The starting design was a nanobody modelled against a toxin, with both chains numbered sequentially rather than by an antibody scheme.

Toxin: MAVYKLSEQAQAKLIDIYEYSLLNFGERQADAYYMSLHETFERLVQSPSIGRQFHEFRRHQHNQHIIFYEPIDEGIKITLIFHHSENIDAKFR

Starting nanobody: QVQLVESGGGLVQPGGSLRLSCAASGFTIIHYGMAWFRQAPGKEREGVSWLSTGGSLITYVDSVKDRFTISRHNANNTVYLQMNMLKPEDTAIYYCAAEKGIVNSRDEEDFDYWGQGTQVTVSS

Computed backbone of the complex, before any changes:
Amino acid sequence: MAVYKLSEQAQAKLIDIYEYSLLNFGERQADAYYMSLHETFERLVQSPSIGRQFHEFRRHQHNQHIIFYEPIDEGIKITLIFHHSENIDAKFR
Amino acid sequence: QVQLVESGGGLVQPGGSLRLSCAASGFTIIHYGMAWFRQAPGKEREGVSWLSTGGSLITYVDSVKDRFTISRHNANNTVYLQMNMLKPEDTAIYYCAAEKGIVNSRDEEDFDYWGQGTQVTVSS
């Protein structure tokens, strides 16, 4: 069975996204968005080719965030998550 | 603190049905991958069914496929295992387990929280 793993940066970003959502939109919205991100990771596990090639990664947009991932032996590794307004090229240098 | 409490086990005849419940407290189940494991007398504990954090990856061990169904009910903060067409070889202590959902793993070692277990006995 294929699985997804999260890098340390991606884990930290998920926490930041949840805390931001909780403070600004309340628990119901924060829980819903957190779950939707995991639903997207699960779709990427099932069909890794959905994301577009970007350097040595693939990228996939989920609402206001862009998910970067790469294949691993067990499935995929979610490497980075950025808000779409961030300078993505600068983050990879 | 996270607590998982299983219920719904019991004695049932072959071909019968049981529904196990796993009530969670101290956390919201949608933040966690959830699973059922079982341990038969004299055997190692084995995974039975897995429900991913997002809810769209559902897996069963081959021996229970098409007979068992894992589900969750978010309002009750509860995970269920519907067991149909039960066989004597399904006799075991059934455990509910939760992982933070960061890894979405089937490996027993990756599950952080465990219930005490509920006994299921299938006997004529």

CDR1 lay against a helical surface, with Ile30 on the toxin's Asp31 and Met35, and His31 on its Tyr18 and Tyr34. In CDR2, Thr53 met the toxin's His38, while Ser52, Gly54 and Ser56 hydrogen-bonded to its Glu42 and Leu57 covered its Glu42 and Gln46. The nanobody's Thr59 and Arg106 reached the toxin's Met1.

Every structure and outcome here is a prediction, and no binding was measured. Each mutant carried nanobody swaps made on the working design, the best so far, and was compared with it.

## Mutant 1: position 53

Thr53→Leu ranked far worse and was dropped. Threonine had rested against the toxin's His38, but the leucine mutant could not be placed reliably. A longer side chain without a hydroxyl may have fitted poorly there.

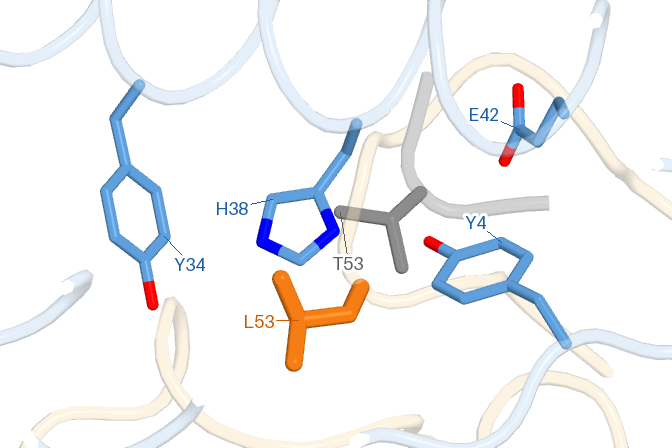
Thr53→Leu with the toxin's Tyr4, Tyr34, His38 and Glu42, showing the old side chain in gray, the new in orange and toxin residues in blue. In every panel, a dashed line is a polar contact in that particular model; the description keeps to bonds found in a majority of the models.

## Mutant 2: position 103

Val103→Phe, in CDR3, ranked far better and became the working design. Valine had only grazed Val3 and Tyr4 on the toxin's N-terminal strand. Phenylalanine lay against the toxin's Tyr4, Leu6 and His38, and its backbone hydrogen-bonded to that of Tyr4. The ring probably supplied the nonpolar bulk to span strand and helix.

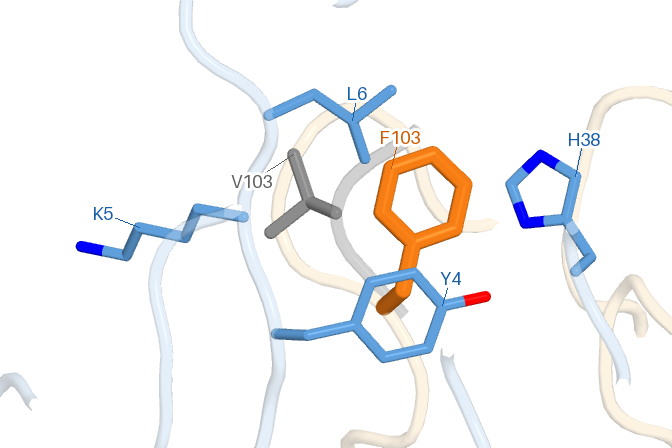
Val103→Phe beside the toxin's Tyr4, Lys5, Leu6 and His38.

## Mutant 3: position 102

Ile102→Val left the ranking about the same and was not kept. Both branched side chains sat on the toxin's Val3 and Lys5, so isoleucine's extra carbon apparently added little.

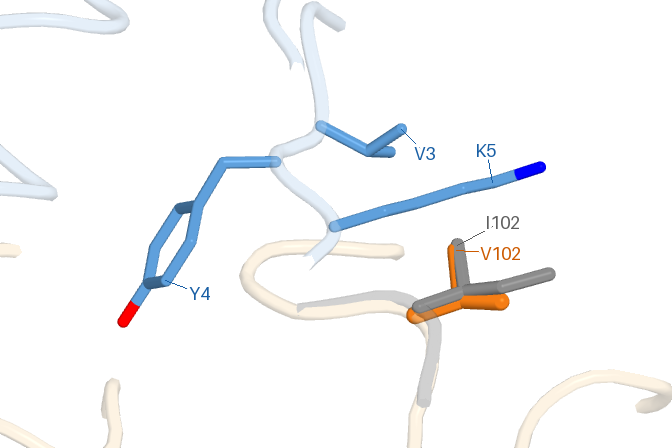
Ile102→Val with the toxin's Val3, Tyr4 and Lys5.

## Mutant 4: all three CDRs

His31→Phe/Ser52→Arg/Leu57→Arg/Phe103→Glu ranked far worse. No dependable complex emerged. Glutamate introduced a charge where the ring had met the toxin's Tyr4 and Leu6, and Arg52 replaced a small hydrogen-bonding partner of its Glu42. Either could have hurt, but the swaps were not separated.

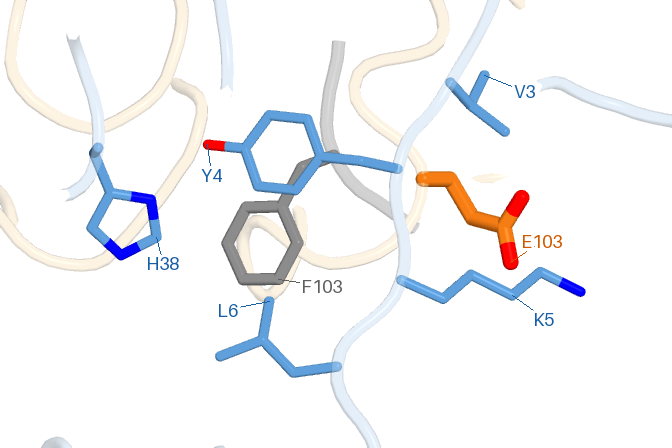
Phe103→Glu, laid onto the earlier pose, with the toxin's Val3, Tyr4, Lys5, Leu6 and His38.

## Mutant 5: CDR1 and CDR3

His31→Phe/Gly101→Asn/Ile102→Val/Phe111→Tyr ranked better, and all four swaps were carried forward. In the preceding working design His31 had contacted only the toxin's Tyr34, whereas Phe31 reached its Tyr18 too. Asn101 merely brushed the toxin's Lys5, Val102 retained isoleucine's contacts, and position 111 had no persistent contact before or after. Aromatic packing at 31 was the most visible gain, although this mutant could not assign the credit.

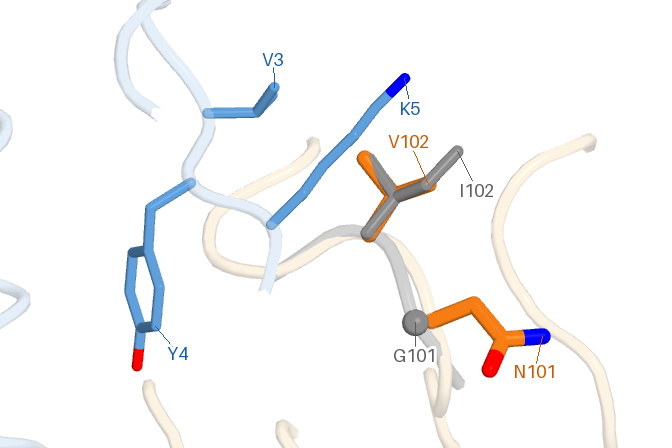
Ile102→Val and Gly101→Asn near the toxin's Val3, Tyr4 and Lys5.

## Mutant 6: position 31

With Phe31→Leu the design ranked worse, so phenylalanine stayed. Leucine held on to the toxin's Tyr34 but lost Tyr18. Since both side chains are hydrophobic, the size and flat face of the ring seemed to matter.

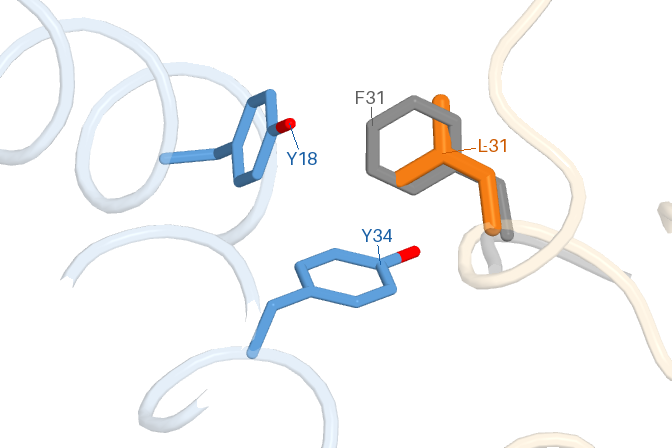
Phe31→Leu beside the toxin's Tyr18 and Tyr34.

## Mutant 7: positions 31, 57, 101 and 103

Phe31→His/Leu57→Arg/Asn101→Tyr/Phe103→Val ranked worse. It did make new contacts: His31 hydrogen-bonded to the toxin's Tyr34, Arg57 formed a salt bridge with its Glu42, and Tyr101 paired with its Leu6 backbone and touched Ser7, Glu8 and Gln11. However, Val103 lost the toxin's His38 while keeping the backbone bond to Tyr4, and Ser52 let go of Glu42. Those losses may have outweighed the gains.

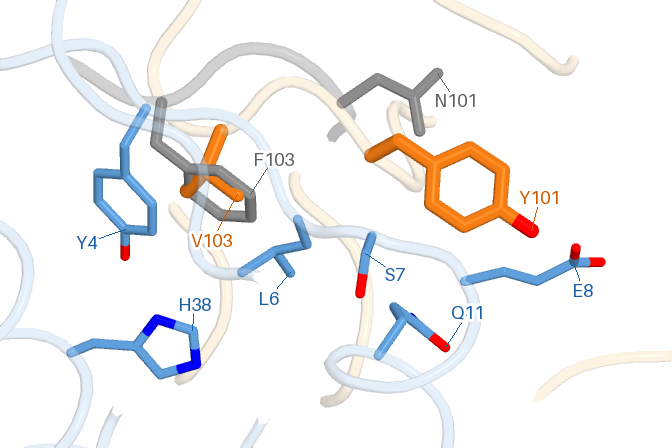
Phe103→Val and Asn101→Tyr with the toxin's Tyr4, Leu6, Ser7, Glu8, Gln11 and His38.

## Mutant 8: positions 30, 31, 52 and 104

Ile30→Pro/Phe31→Leu/Ser52→Thr/Asn104→Asp ranked far worse, and its placement was uncertain. Asn104 had touched the toxin's Tyr4 and hydrogen-bonded to its Ala2 backbone; aspartate lacks the amide that can donate such a bond. Proline may also have constrained CDR1, and Leu31 had already been unfavorable alone.

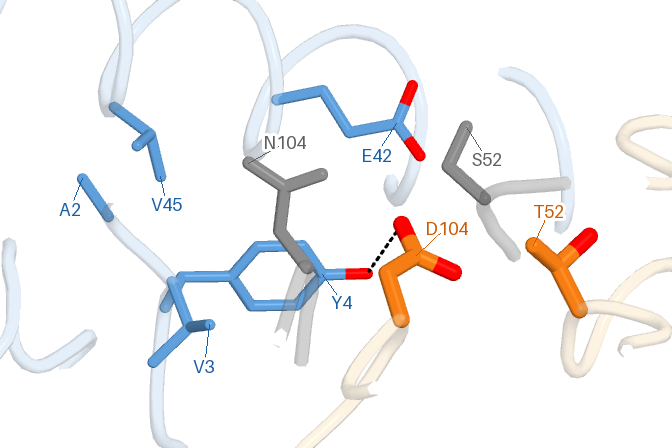
Asn104→Asp and Ser52→Thr with the toxin's Ala2, Val3, Tyr4, Glu42 and Val45.

## Mutant 9: positions 31, 55, 57 and 104

The combination Phe31→Gly/Gly55→Leu/Leu57→Met/Asn104→Arg ranked far worse. It yielded no trustworthy arrangement to inspect. Glycine removed the ring that had met the toxin's Tyr18 and Tyr34, while Leu55 and Arg104 added bulk near its Glu42 and Ala2 respectively. Which mattered most was unclear.

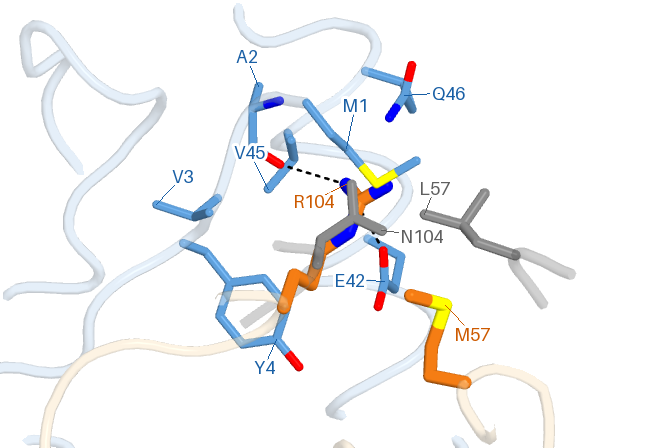
Asn104→Arg and Leu57→Met with the toxin's Met1 to Tyr4, Glu42, Val45 and Gln46.

## Mutant 10: CDR2 and CDR3

Ser52→Asn/Ser56→Tyr/Phe103→Leu/Ser105→His ranked far worse, with no convincing docking. Ser52 and Ser56 had both hydrogen-bonded to the toxin's Glu42. Asparagine and tyrosine can donate hydrogen bonds too, but perhaps not within the same space, and the simultaneous loss of the ring at 103 clouded the comparison.

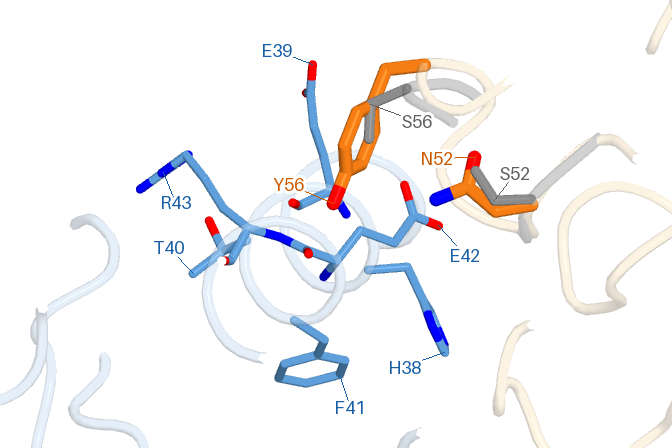
Ser56→Tyr and Ser52→Asn, laid onto the earlier pose, with the toxin's His38 to Arg43.

## Mutant 11: positions 31, 52, 53 and 102

Phe31→Leu/Ser52→Gly/Thr53→Val/Val102→Ile ranked worse. Leu31 reached the toxin's Tyr18 and Tyr34 this time, Val53 sat on its Tyr34 and His38, and Ile102 matched valine's contacts. The clearest loss was at the toxin's Glu42, where the Ser52 hydrogen bond and the backbone bonds from positions 53 and 56 disappeared. That thinner network plausibly contributed, as may the missing ring at 31.

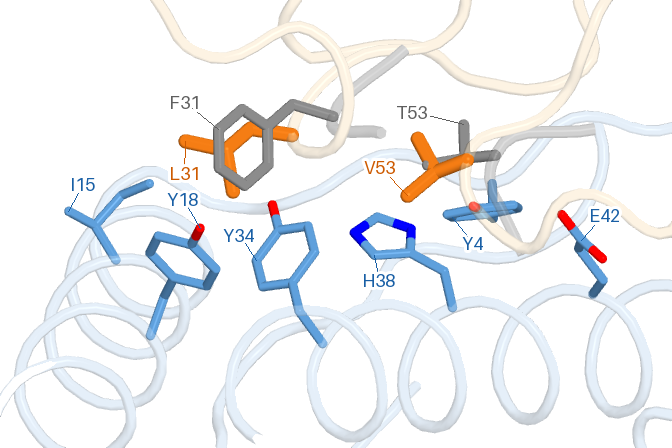
Thr53→Val and Phe31→Leu with the toxin's Tyr4, Ile15, Tyr18, Tyr34, His38 and Glu42.

## Mutant 12: positions 30, 53, 56 and 103

Ile30→Leu/Thr53→Gln/Ser56→Pro/Phe103→Tyr ranked far worse. The model could not settle on a complex. Proline has neither a hydroxyl nor a backbone NH to offer the toxin's Glu42, and glutamine lengthened position 53 as leucine had. In that company, the effect of Tyr103 could not be judged.

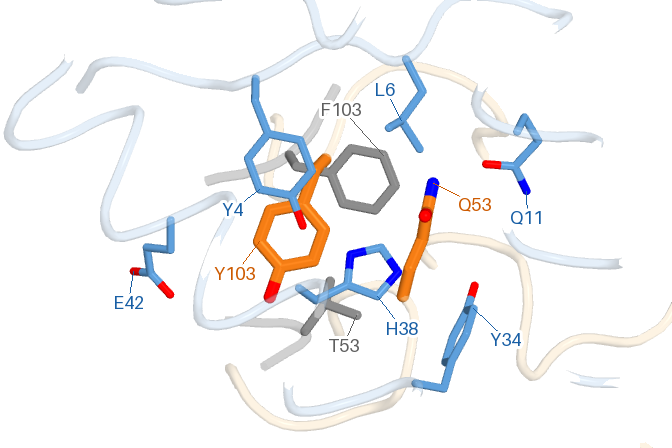
Phe103→Tyr and Thr53→Gln with the toxin's Tyr4, Leu6, Gln11, Tyr34, His38 and Glu42.

## Mutant 13: positions 31, 57, 103 and 106

For Phe31→Lys/Leu57→Phe/Phe103→Met/Arg106→Tyr, the ranking was worse. Lys31 and Phe57 kept their predecessors' partners, and Tyr106 made fuller contact with the toxin's Met1. Met103 preserved the backbone bond and contact with the toxin's Tyr4 but lost Leu6 and His38. Flexible chains at 103 and 31 may have been poor substitutes for rigid rings.

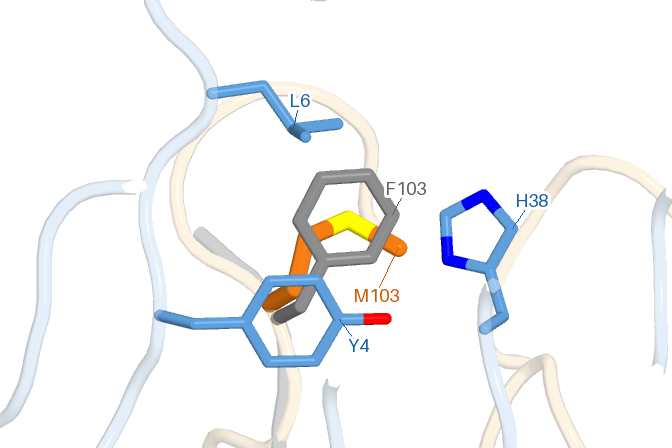
Phe103→Met beside the toxin's Tyr4, Leu6 and His38.

## Mutant 14: positions 54, 57, 104 and 106

Gly54→Leu/Leu57→Tyr/Asn104→Leu/Arg106→Met ranked far worse. The nanobody shifted, and Leu54 lay on the toxin's Asp31, Tyr34 and Met35 instead of bonding to Glu42. Ser52 and Tyr57 also left that glutamate, and Leu104 lost the bond to the toxin's Ala2. A side chain in place of Gly54 may have displaced CDR2, though that swap was not tested alone.

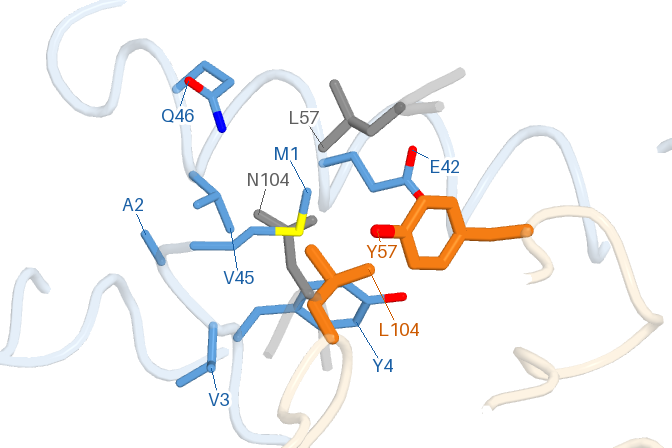
Asn104→Leu and Leu57→Tyr with the toxin's Met1 to Tyr4, Glu42, Val45 and Gln46.

## Mutant 15: position 102

The single swap Val102→Asp ranked far worse. Aspartate abandoned the toxin's Val3 and Lys5 and hydrogen-bonded to its Tyr4, while the nanobody's Asn104 lost its own Tyr4 contact. No salt bridge to Lys5 appeared. Given the near equivalence of valine and isoleucine, this position probably relied on nonpolar contact, meeting the lysine's hydrocarbon stem.

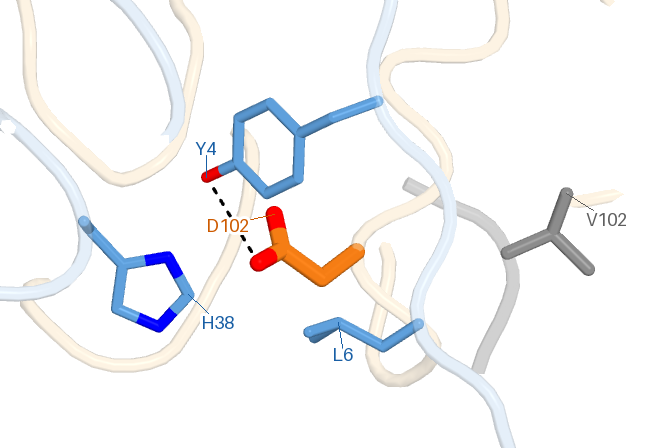
Val102→Asp, with the old binder laid onto the new pose, near the toxin's Tyr4, Leu6 and His38.

## Mutant 16: positions 31, 57, 102 and 103

Phe31→Asn/Leu57→Arg/Val102→Ala/Phe103→Asp ranked far worse. The nanobody moved, bringing Asn31 to the toxin's Gln11 and Ala102 to its Tyr4. Asp103 made a salt bridge with the toxin's Lys5 but gave up Tyr4, Leu6 and His38. Ser52 detached from the toxin's Glu42, which Arg57 only skimmed. The charge pair apparently could not compensate for so much lost packing.

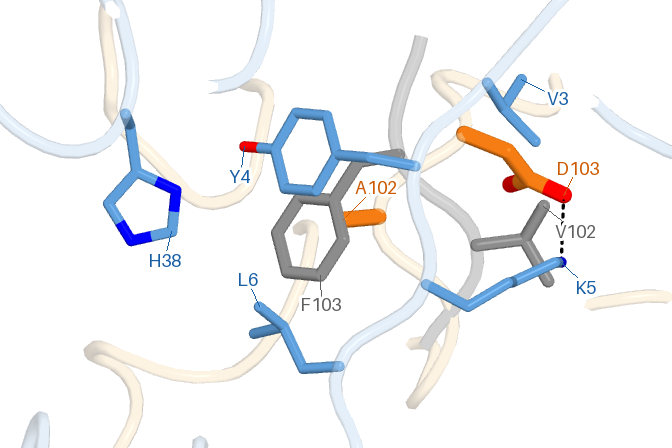
Phe103→Asp and Val102→Ala with the toxin's Val3, Tyr4, Lys5, Leu6 and His38.

## Mutant 17: CDR1 and CDR2

Phe31→Trp/Ser52→Val/Gly54→Thr/Ser56→Asp ranked far worse. Trp31 kept the toxin's Tyr18 and Tyr34 and added Ile15, but positions 52, 53, 54 and 56 all lost their hydrogen bonds to its Glu42. Valine has no side-chain donor, and aspartate would tend to repel a glutamate, so CDR2 was the likelier cause.

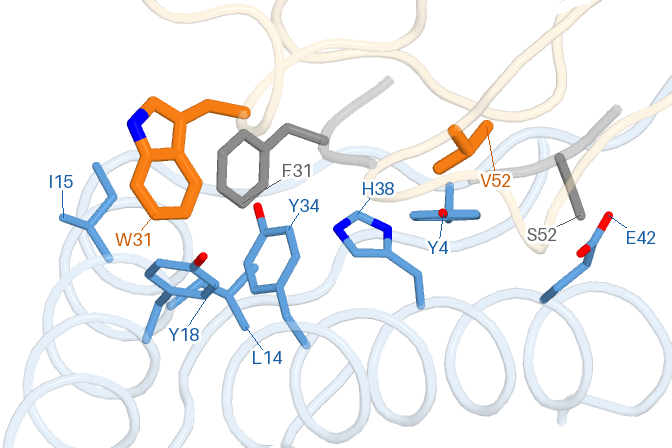
Phe31→Trp and Ser52→Val with the toxin's Tyr4, Leu14, Ile15, Tyr18, Tyr34, His38 and Glu42.

## The final design

Mutant 5 was the best overall, carrying His31→Phe/Gly101→Asn/Ile102→Val/Val103→Phe/Phe111→Tyr relative to the start. It ranked far better than the starting nanobody, and its interface was predicted with confidence.

Final nanobody: QVQLVESGGGLVQPGGSLRLSCAASGFTIIFYGMAWFRQAPGKEREGVSWLSTGGSLITYVDSVKDRFTISRHNANNTVYLQMNMLKPEDTAIYYCAAEKNVFNSRDEEDYDYWGQGTQVTVSS

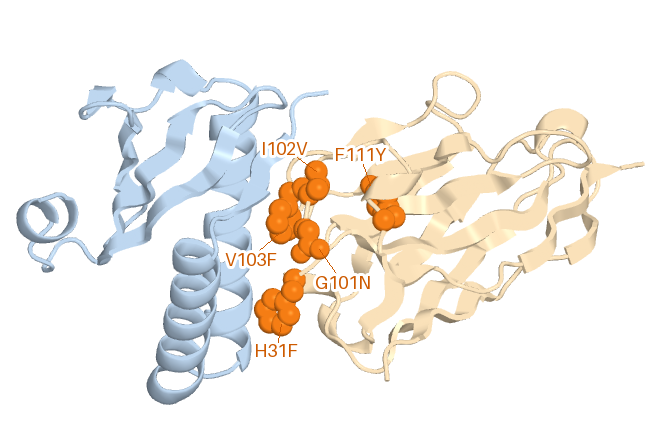
The final complex, with the toxin pale blue, the nanobody pale orange and side chains that differ from the start as orange spheres.

## What the toxin wanted

Along the toxin's N-terminal strand, the predictions favored phenylalanine at nanobody position 103, spanning the toxin's Tyr4, Leu6 and His38, and valine or isoleucine at 102, against its Val3 and Lys5. Asn104 added a hydrogen bond to the toxin's Ala2 backbone, though its value was never isolated.

On the helical surface, they favored phenylalanine over leucine at 31, facing the toxin's Tyr18 and Tyr34, with the nanobody's Ile30 alongside. Around the toxin's Glu42, the preferred arrangement was a compact CDR2 of Ser52, Thr53, Gly54 and Ser56 supplying hydrogen bonds, flanked by Leu57.

Single swaps argued against leucine at 53 and aspartate at 102. Combined swaps suggested, less firmly, avoiding acidic or smaller residues at 103 and bulk, proline or negative charge in the CDR2 cluster. Mutants that gained a salt bridge while giving up these contacts still ranked worse.